User: The target is a group-specific protein from Bacillales: MKKLLFSDSEKFSQSFGYSTWNELMDNSFHIFLIPPDAEWFATQLPNKNWAVWNDEGHSPFEYKEFMKWEEAIRYVRDIFEKNNYPVENWDPEGFEQQDDCYSQEPDKNKRIVD

The starting design is a 79-residue minibinder: MEERRDEEERREIRRIVEELRRIVRRIKRENPGYSRYELLHLARKEKMRLLFDKSKDWSEENRRILVSALRDVIERELR

Structure prediction before any mutation:
Amino acid sequence: MKKLLFSDSEKFSQSFGYSTWNELMDNSFHIFLIPPDAEWFATQLPNKNWAVWNDEGHSPFEYKEFMKWEEAIRYVRDIFEKNNYPVENWDPEGFEQQDDCYSQEPDKNKRIVD
Amino acid sequence: MEERRDEEERREIRRIVEELRRIVRRIKRENPGYSRYELLHLARKEKMRLLFDKSKDWSEENRRILVSALRDVIERELR
């Protein structure tokens, strides 16, 4: 039996509609840390929908898809609040200090802010 | 069989941790003008790739140990 040609990270990326891990992560934004060590991400898909996912648990890793950014980020925020994580763990990428993360999409060029 | 796989996973943890450490040090060296946030994004990308590629079928306990160790690498290197 031959092994698949693609690594698990590449297969995960392909399930989002991207060819490579680098393409997936270039369109992904870290949102918050699940203590002690897991991370939540939001990824813009090629069809312009938004997928949210994390690395908690084990394979197979899945994502939940939303047509609008606000739906995606509020879904993640609800999880954050329900688990009473430390306030400082909420630190979405792609926004400046004055930005409202619920009313606008993240911007790749703002991932470099600080 | 389960004990053998579990022992193999534990031995692999050190190798994966060292691999990420080397990668993060390379990212820092190759991108001296990048902010901490830019470096953090790149480091997280590599951490997540390793988790997906190396620990897919690992026990929950060993995966949790690995995830914690990889986060510690990033924190120490990008402090």

How does it sit on the target?

Expert: The structures and binding changes here are all computed predictions, with nothing measured in a lab. The binder's second helix makes most of the contacts. Its Met48 and Phe52 lie against an aromatic patch around the target's Trp21 and Trp53, while its Arg44 and Lys47 pair with the target's Glu93 and Glu39. The third helix runs past the target's Asp37 and Asp55.

User: Does predicted binding rise after changing the binder's Val67 to Lys?

Expert: Yes, it rises sharply. Valine, on the third helix, only rests against the target's Asp37. Lysine keeps that contact and reaches the target's Asp55, forming a salt bridge and a hydrogen bond to its backbone, although binder Arg63 loses its own bond to that backbone. A long, positive side chain seems to suit this acidic patch. This variant becomes the running best.

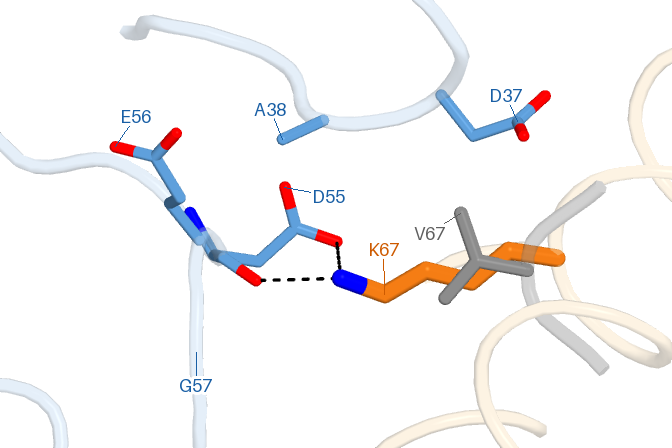
Val67 to Lys, with the old side chain in gray, the new one in orange, and target residues including Asp37 and Asp55 in blue. These views use one predicted model apiece and draw its polar contacts as dashes; only those that persist from model to model count as bonds in the text.

User: Is Lys67 to Tyr an upgrade?

Expert: No, a large predicted downgrade. Tyrosine still lies against the target's Asp37, but both links to its Asp55 disappear, probably because a neutral ring cannot replace the charged amine. Farther off, binder Ser35 and His41 lose hydrogen bonds. Lys67 stays.

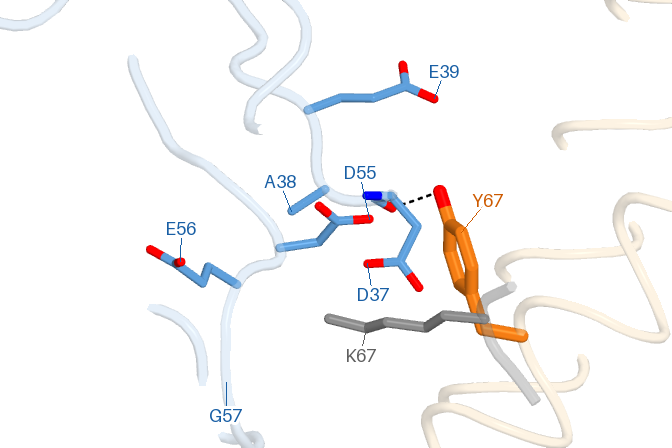
Lys67 to Tyr, near the target's Asp37, Glu39 and Asp55.

User: Stronger or weaker: which describes binding with Glu60 to Ser?

Expert: Much weaker, as modelled. Glutamate, early in the third helix, leans on the target's His58, which serine hardly reaches. Binder Ser35 also loses its hydrogen bond to the backbone of target Ile112. The missing negative charge may be what matters.

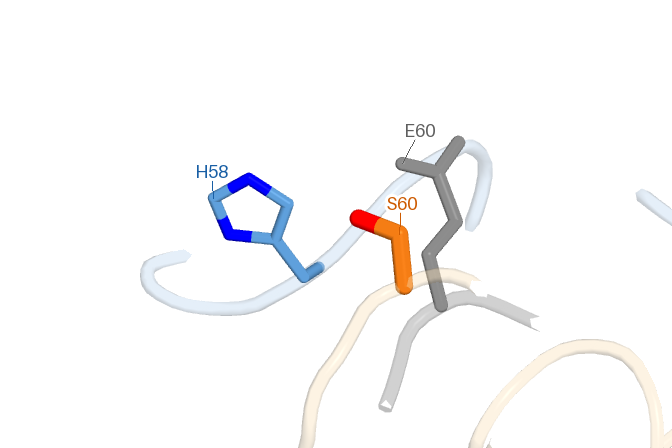
Glu60 to Ser, beside the target's His58.

User: Does binding rise with Ser35 to Thr and Lys67 to Phe together?

Expert: No, it is predicted to fall steeply, and no reliable pose emerges. In the running best, Ser35, in the loop before the second helix, bonds to the backbone of target Ile112, and Lys67 pairs with target Asp55. Phenylalanine cannot make that salt bridge, but neither substitution can be blamed alone.

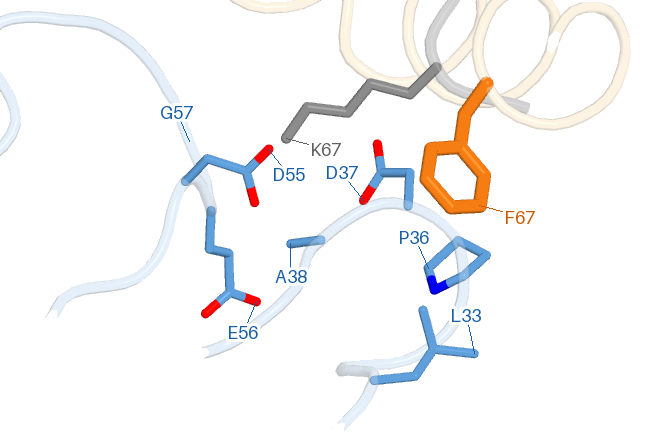
Lys67 to Phe, with the target's Leu33, Asp37 and Asp55 nearby.

User: Would Arg44 to His be an upgrade?

Expert: No, the prediction is a major downgrade. From the second helix, arginine lies against the target's His30 and Phe41 and forms a salt bridge with its Glu93. Histidine trades all that for a hydrogen bond to target Glu39, and binder His41 loses its bonds to target Glu93 and Arg111. The site appears to need arginine's reach and charge.

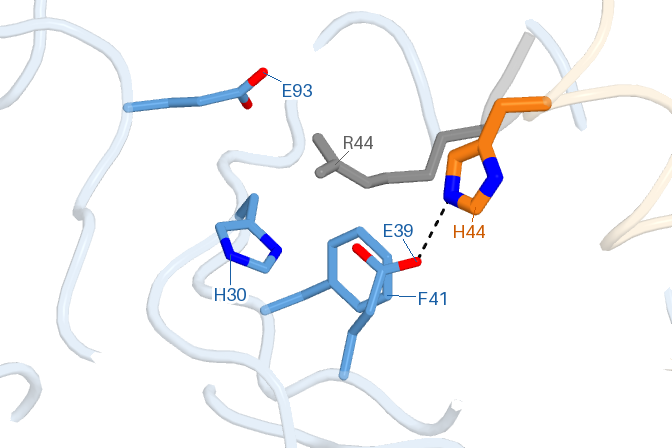
Arg44 to His, among the target's His30, Glu39, Phe41 and Glu93.

User: Pick the word for binding with Lys45 to Ala: stronger or weaker?

Expert: Neither; it is predicted to be about equal. Alanine gives up lysine's packing against target Trp21 and its hydrogen bond to target Asn22, but still touches the target's Met25 and bonds to Trp21 through its own backbone. The long side chain at this second-helix position looks dispensable, though the running best keeps it.

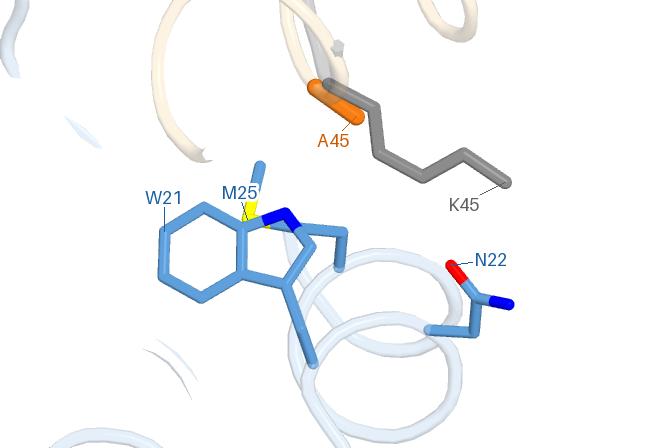
Lys45 to Ala, facing the target's Trp21, Asn22 and Met25.

User: Determine whether binding rises after Phe52 to Ile.

Expert: No, computed binding drops a long way. Phenylalanine, late in the second helix, nestles among the target's Ser9, Phe12, Trp21, Trp53 and Phe61. The isoleucine variant cannot be placed with confidence, so its contacts are unknown, but a smaller, branched side chain probably fills this aromatic pocket poorly.

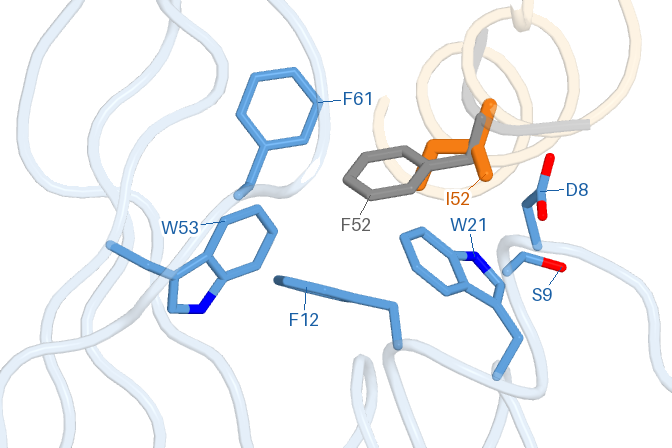
Phe52 to Ile, laid onto the earlier design's pose, with the target's Phe12, Trp21, Trp53 and Phe61.

User: Is Arg64 to Leu an upgrade?

Expert: No, more of a predicted sidegrade. Either side chain at this third-helix position only grazes the target's Asp37, which suggests there is little to gain or lose. Arg64 is retained.

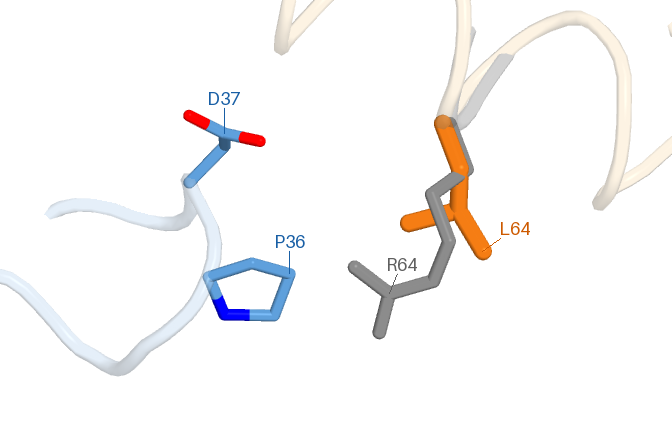
Arg64 to Leu, near the target's Pro36 and Asp37.

User: With Lys45 to Ala plus Glu60 to Asp, is binding stronger or weaker?

Expert: Neither; modelled binding is about level. Ala45 again keeps its contact with target Met25 and its backbone bond to target Trp21. Asp60 sits against the target's His58, as glutamate does, and adds a hydrogen bond to it. Set beside the serine result, this hints that either acid will serve. Neither substitution is carried forward.

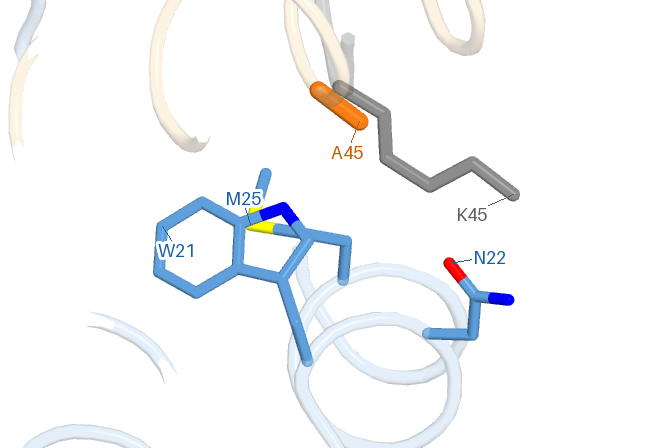
Lys45 to Ala in the paired variant, beside the target's Trp21, Asn22 and Met25.

User: Does binding go up after Arg49 to Ala?

Expert: No, it is expected to fall heavily. Arginine, on the second helix, lies against the target's Trp21, and with alanine there is no dependable pose. A long side chain may be needed to cover that ring, although this contact alone does not establish why the loss is so large.

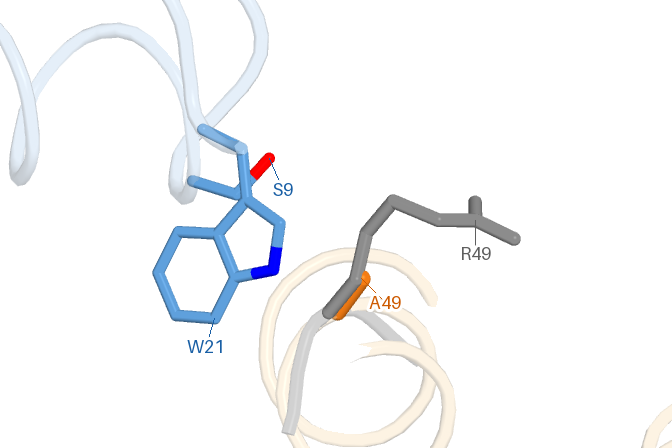
Arg49 to Ala, overlaid on the earlier design's pose, with the target's Ser9 and Trp21.

User: Is Arg36 to Lys together with Tyr37 to Glu an upgrade?

Expert: Yes, a predicted upgrade. Both sit at the start of the second helix, where neither residue at position 36 makes lasting contact. Tyr37 touches the target's Asp114, whereas Glu37 lies against its Glu93 and Arg111 and hydrogen-bonds to the backbone of its Gly94. Binder Ser35 and Glu38 gain bonds to the target's backbone around Arg111 and Ile112, while binder His41 loses its bond to Arg111.

Glutamate may suit the nearby positive arginine, but the two substitutions are not separated, so the credit is shared. Both join Lys67 in the running best.

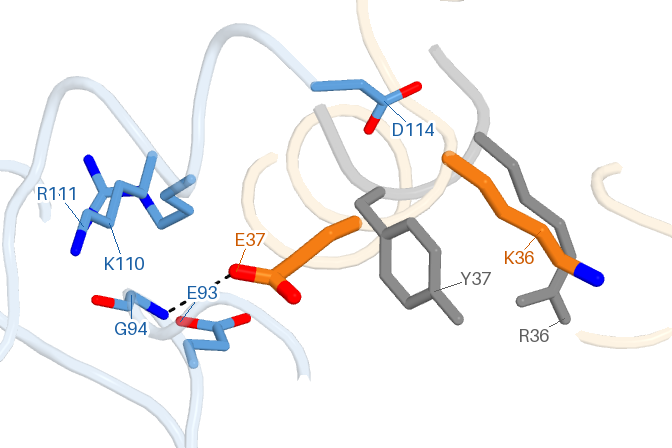
Tyr37 to Glu and Arg36 to Lys, with the target's Glu93, Gly94, Arg111 and Asp114.

User: Stronger or weaker with Asp53 to His and Arg63 to Met?

Expert: Far weaker in the prediction. Asp53, at the end of the second helix, hydrogen-bonds to the target's Ser9 and the backbone of its Asp8 and Ser9; histidine holds on to nothing. On the third helix, Met63 settles against target His58, which arginine only brushes. The salt bridges from binder Lys56 to target Asp8 and binder Lys67 to target Asp55 also vanish. Losing aspartate's bonds is a plausible cause, but either substitution could contribute.

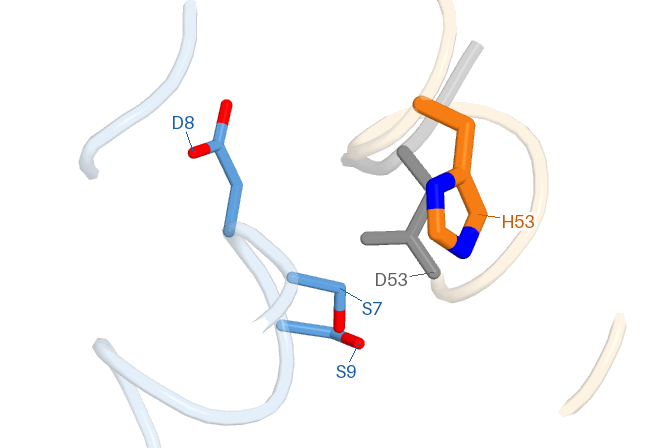
Asp53 to His, next to the target's Ser7, Asp8 and Ser9.

User: Determine whether binding rises after Leu70 to Met.

Expert: No, predicted binding stays flat. Neither side chain at this third-helix position steadily engages the target, and a new contact between binder Leu51 and target Asp55 brings no evident benefit. Leu70 stays.

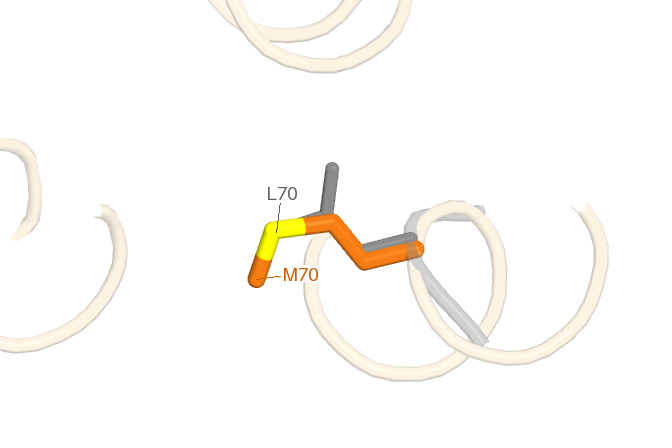
Leu70 to Met, with no target residue close enough to draw.

User: Is Glu60 to Asp an upgrade on its own?

Expert: No, it is modelled as a sidegrade, and Glu60 remains. This time aspartate only skims the target's His58, much as serine does, yet without the penalty. Packing therefore does not explain the results here, and the negative charge is the likelier requirement.

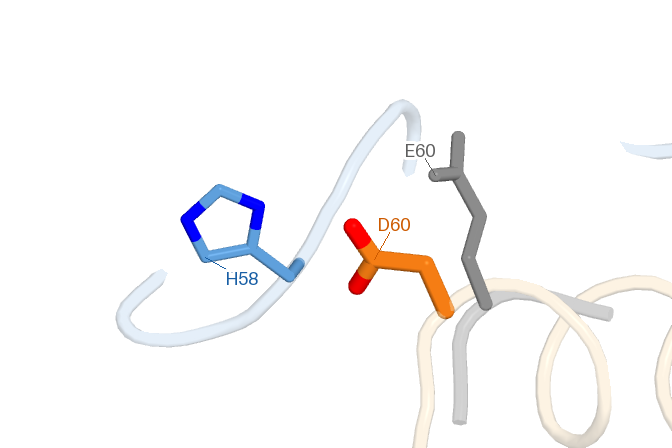
Glu60 to Asp, beside the target's His58.

User: Which fits binding with Trp58 to Gln, stronger or weaker?

Expert: Weaker, by prediction. The tryptophan, in the loop between the second and third helices, has only a glancing contact with target His58, and glutamine has no steady one. Binder Ser35 loses a backbone bond to target Ile112, but the local contacts do not really explain the drop.

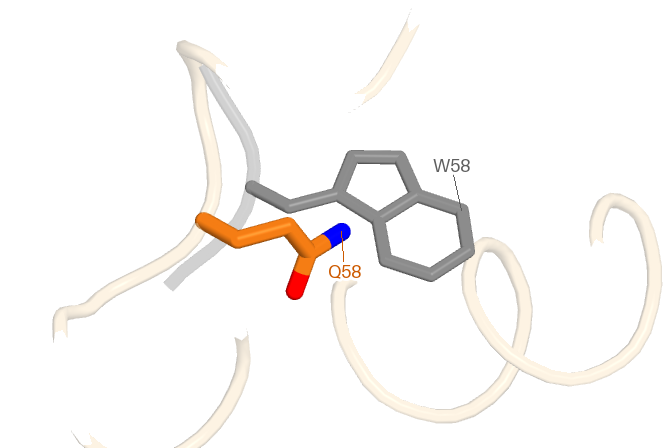
Trp58 to Gln, with no target residue near enough to be shown.

User: Does binding rise after Arg71 to Val?

Expert: No, modelled binding falls sharply. Arginine stretches from the third helix to the target's Leu33 and Asp37, and valine seems too short to reach them. Contacts also rearrange near the start of the second helix, where binder Ser35 loses bonds to the backbone of target Arg111 and Ile112.

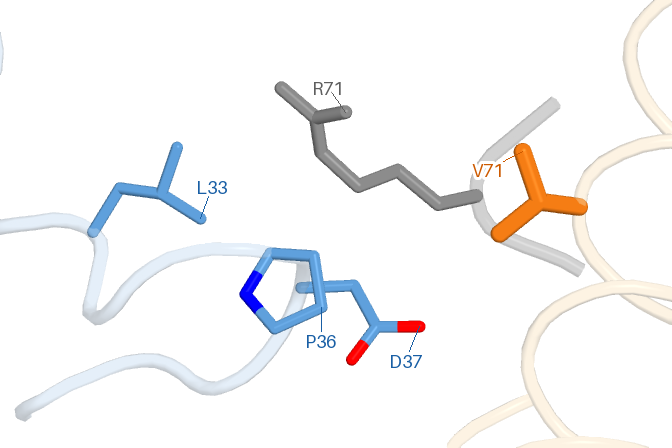
Arg71 to Val, near the target's Leu33, Pro36 and Asp37.

User: Does Phe52 to Pro count as an upgrade?

Expert: No, it is a severe predicted downgrade, with no trustworthy pose. Proline removes the ring that sits in the target's aromatic pocket and, lacking a backbone amide hydrogen, may also disrupt the second helix.

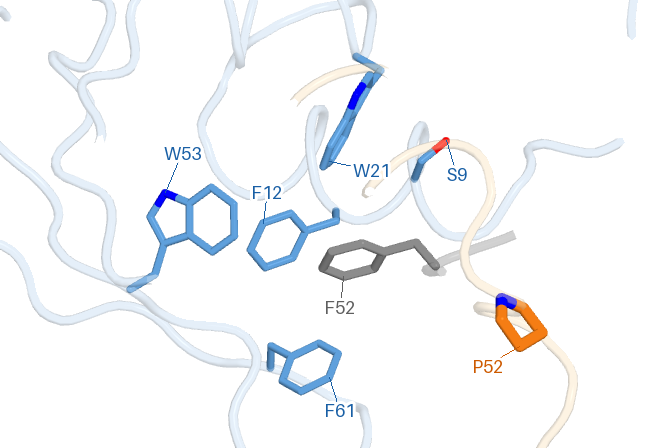
Phe52 to Pro, placed on the earlier design's pose, among the target's Phe12, Trp21, Trp53 and Phe61.

User: Take Phe52 to Ala with Trp58 to Phe: stronger or weaker?

Expert: Much weaker, as computed. Ala52 touches only the target's Ser9, leaving all the aromatic partners behind. Phe58 lacks even tryptophan's light contact with target His58, and binder Glu60 slips off that residue too. An emptied pocket would fit the other results at position 52, though the loop substitution may add to the loss.

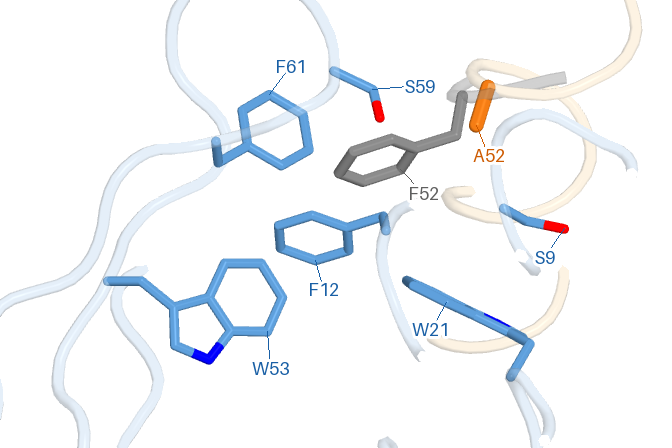
Phe52 to Ala, with the target's Ser9, Phe12, Trp21, Trp53 and Phe61.

User: Determine whether binding rises after Met48 to Lys.

Expert: No, it is predicted to fall. Methionine, midway along the second helix, fits against the target's Trp21, Phe41, Trp53 and Asp55. Lysine loses Trp53 but forms salt bridges with target Glu39 and Asp55 and bonds to the backbone of target Asp37. The pose shifts, and binder Ser35 loses bonds to target Arg111 and Ileu-adjacent backbone at Ile112. The new charge pairs apparently do not repay the disturbed hydrophobic fit.

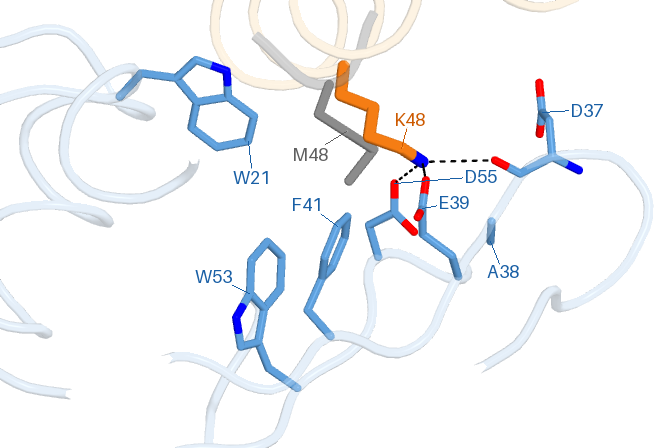
Met48 to Lys, among the target's Trp21, Glu39, Phe41, Trp53 and Asp55.

User: Which design is best overall?

Expert: The one carrying Arg36 to Lys, Tyr37 to Glu and Val67 to Lys. It has a confidently modelled interface and is predicted to bind far better than the start.

Its sequence is: MEERRDEEERREIRRIVEELRRIVRRIKRENPGYSKEELLHLARKEKMRLLFDKSKDWSEENRRILKSALRDVIERELR

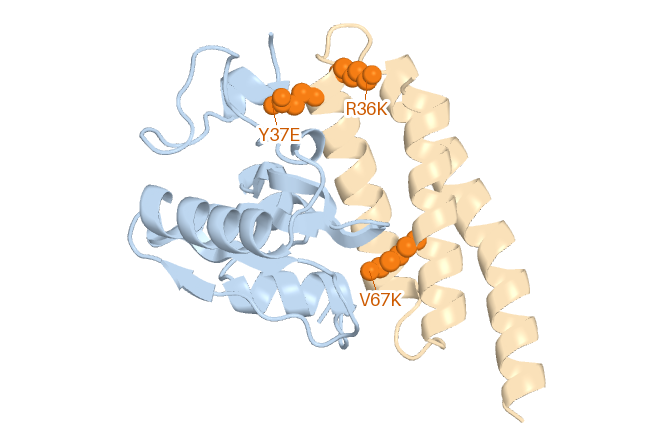
The whole final complex, with the target in pale blue, the binder in pale orange, and the binder's substituted Lys36, Glu37 and Lys67 side chains as orange spheres.

User: What does this target want from a binder?

Expert: The predictions favor a hydrophobic center on the second helix: a phenylalanine ring at position 52 in the target's aromatic pocket, an uncharged methionine at 48 beside it, and a long arginine at 49 against the target's Trp21.

Around that center, they favor long, positive side chains facing the target's acids, with binder Lys67 at Asp55, Arg44 at Glu93 and Arg71 at Asp37. They also favor an acid at binder position 60 and tryptophan at 58. Asp53 and the combination of Lys36 and Glu37 look useful too, although that evidence comes from paired substitutions. Binder positions 45, 64 and 70 tolerate the replacements tried, without gain.

The changes to avoid, on these predictions, are shrinking the side chains at 44, 49, 52 or 71, replacing Lys67 with an aromatic ring, and putting lysine at 48, even though it makes new salt bridges.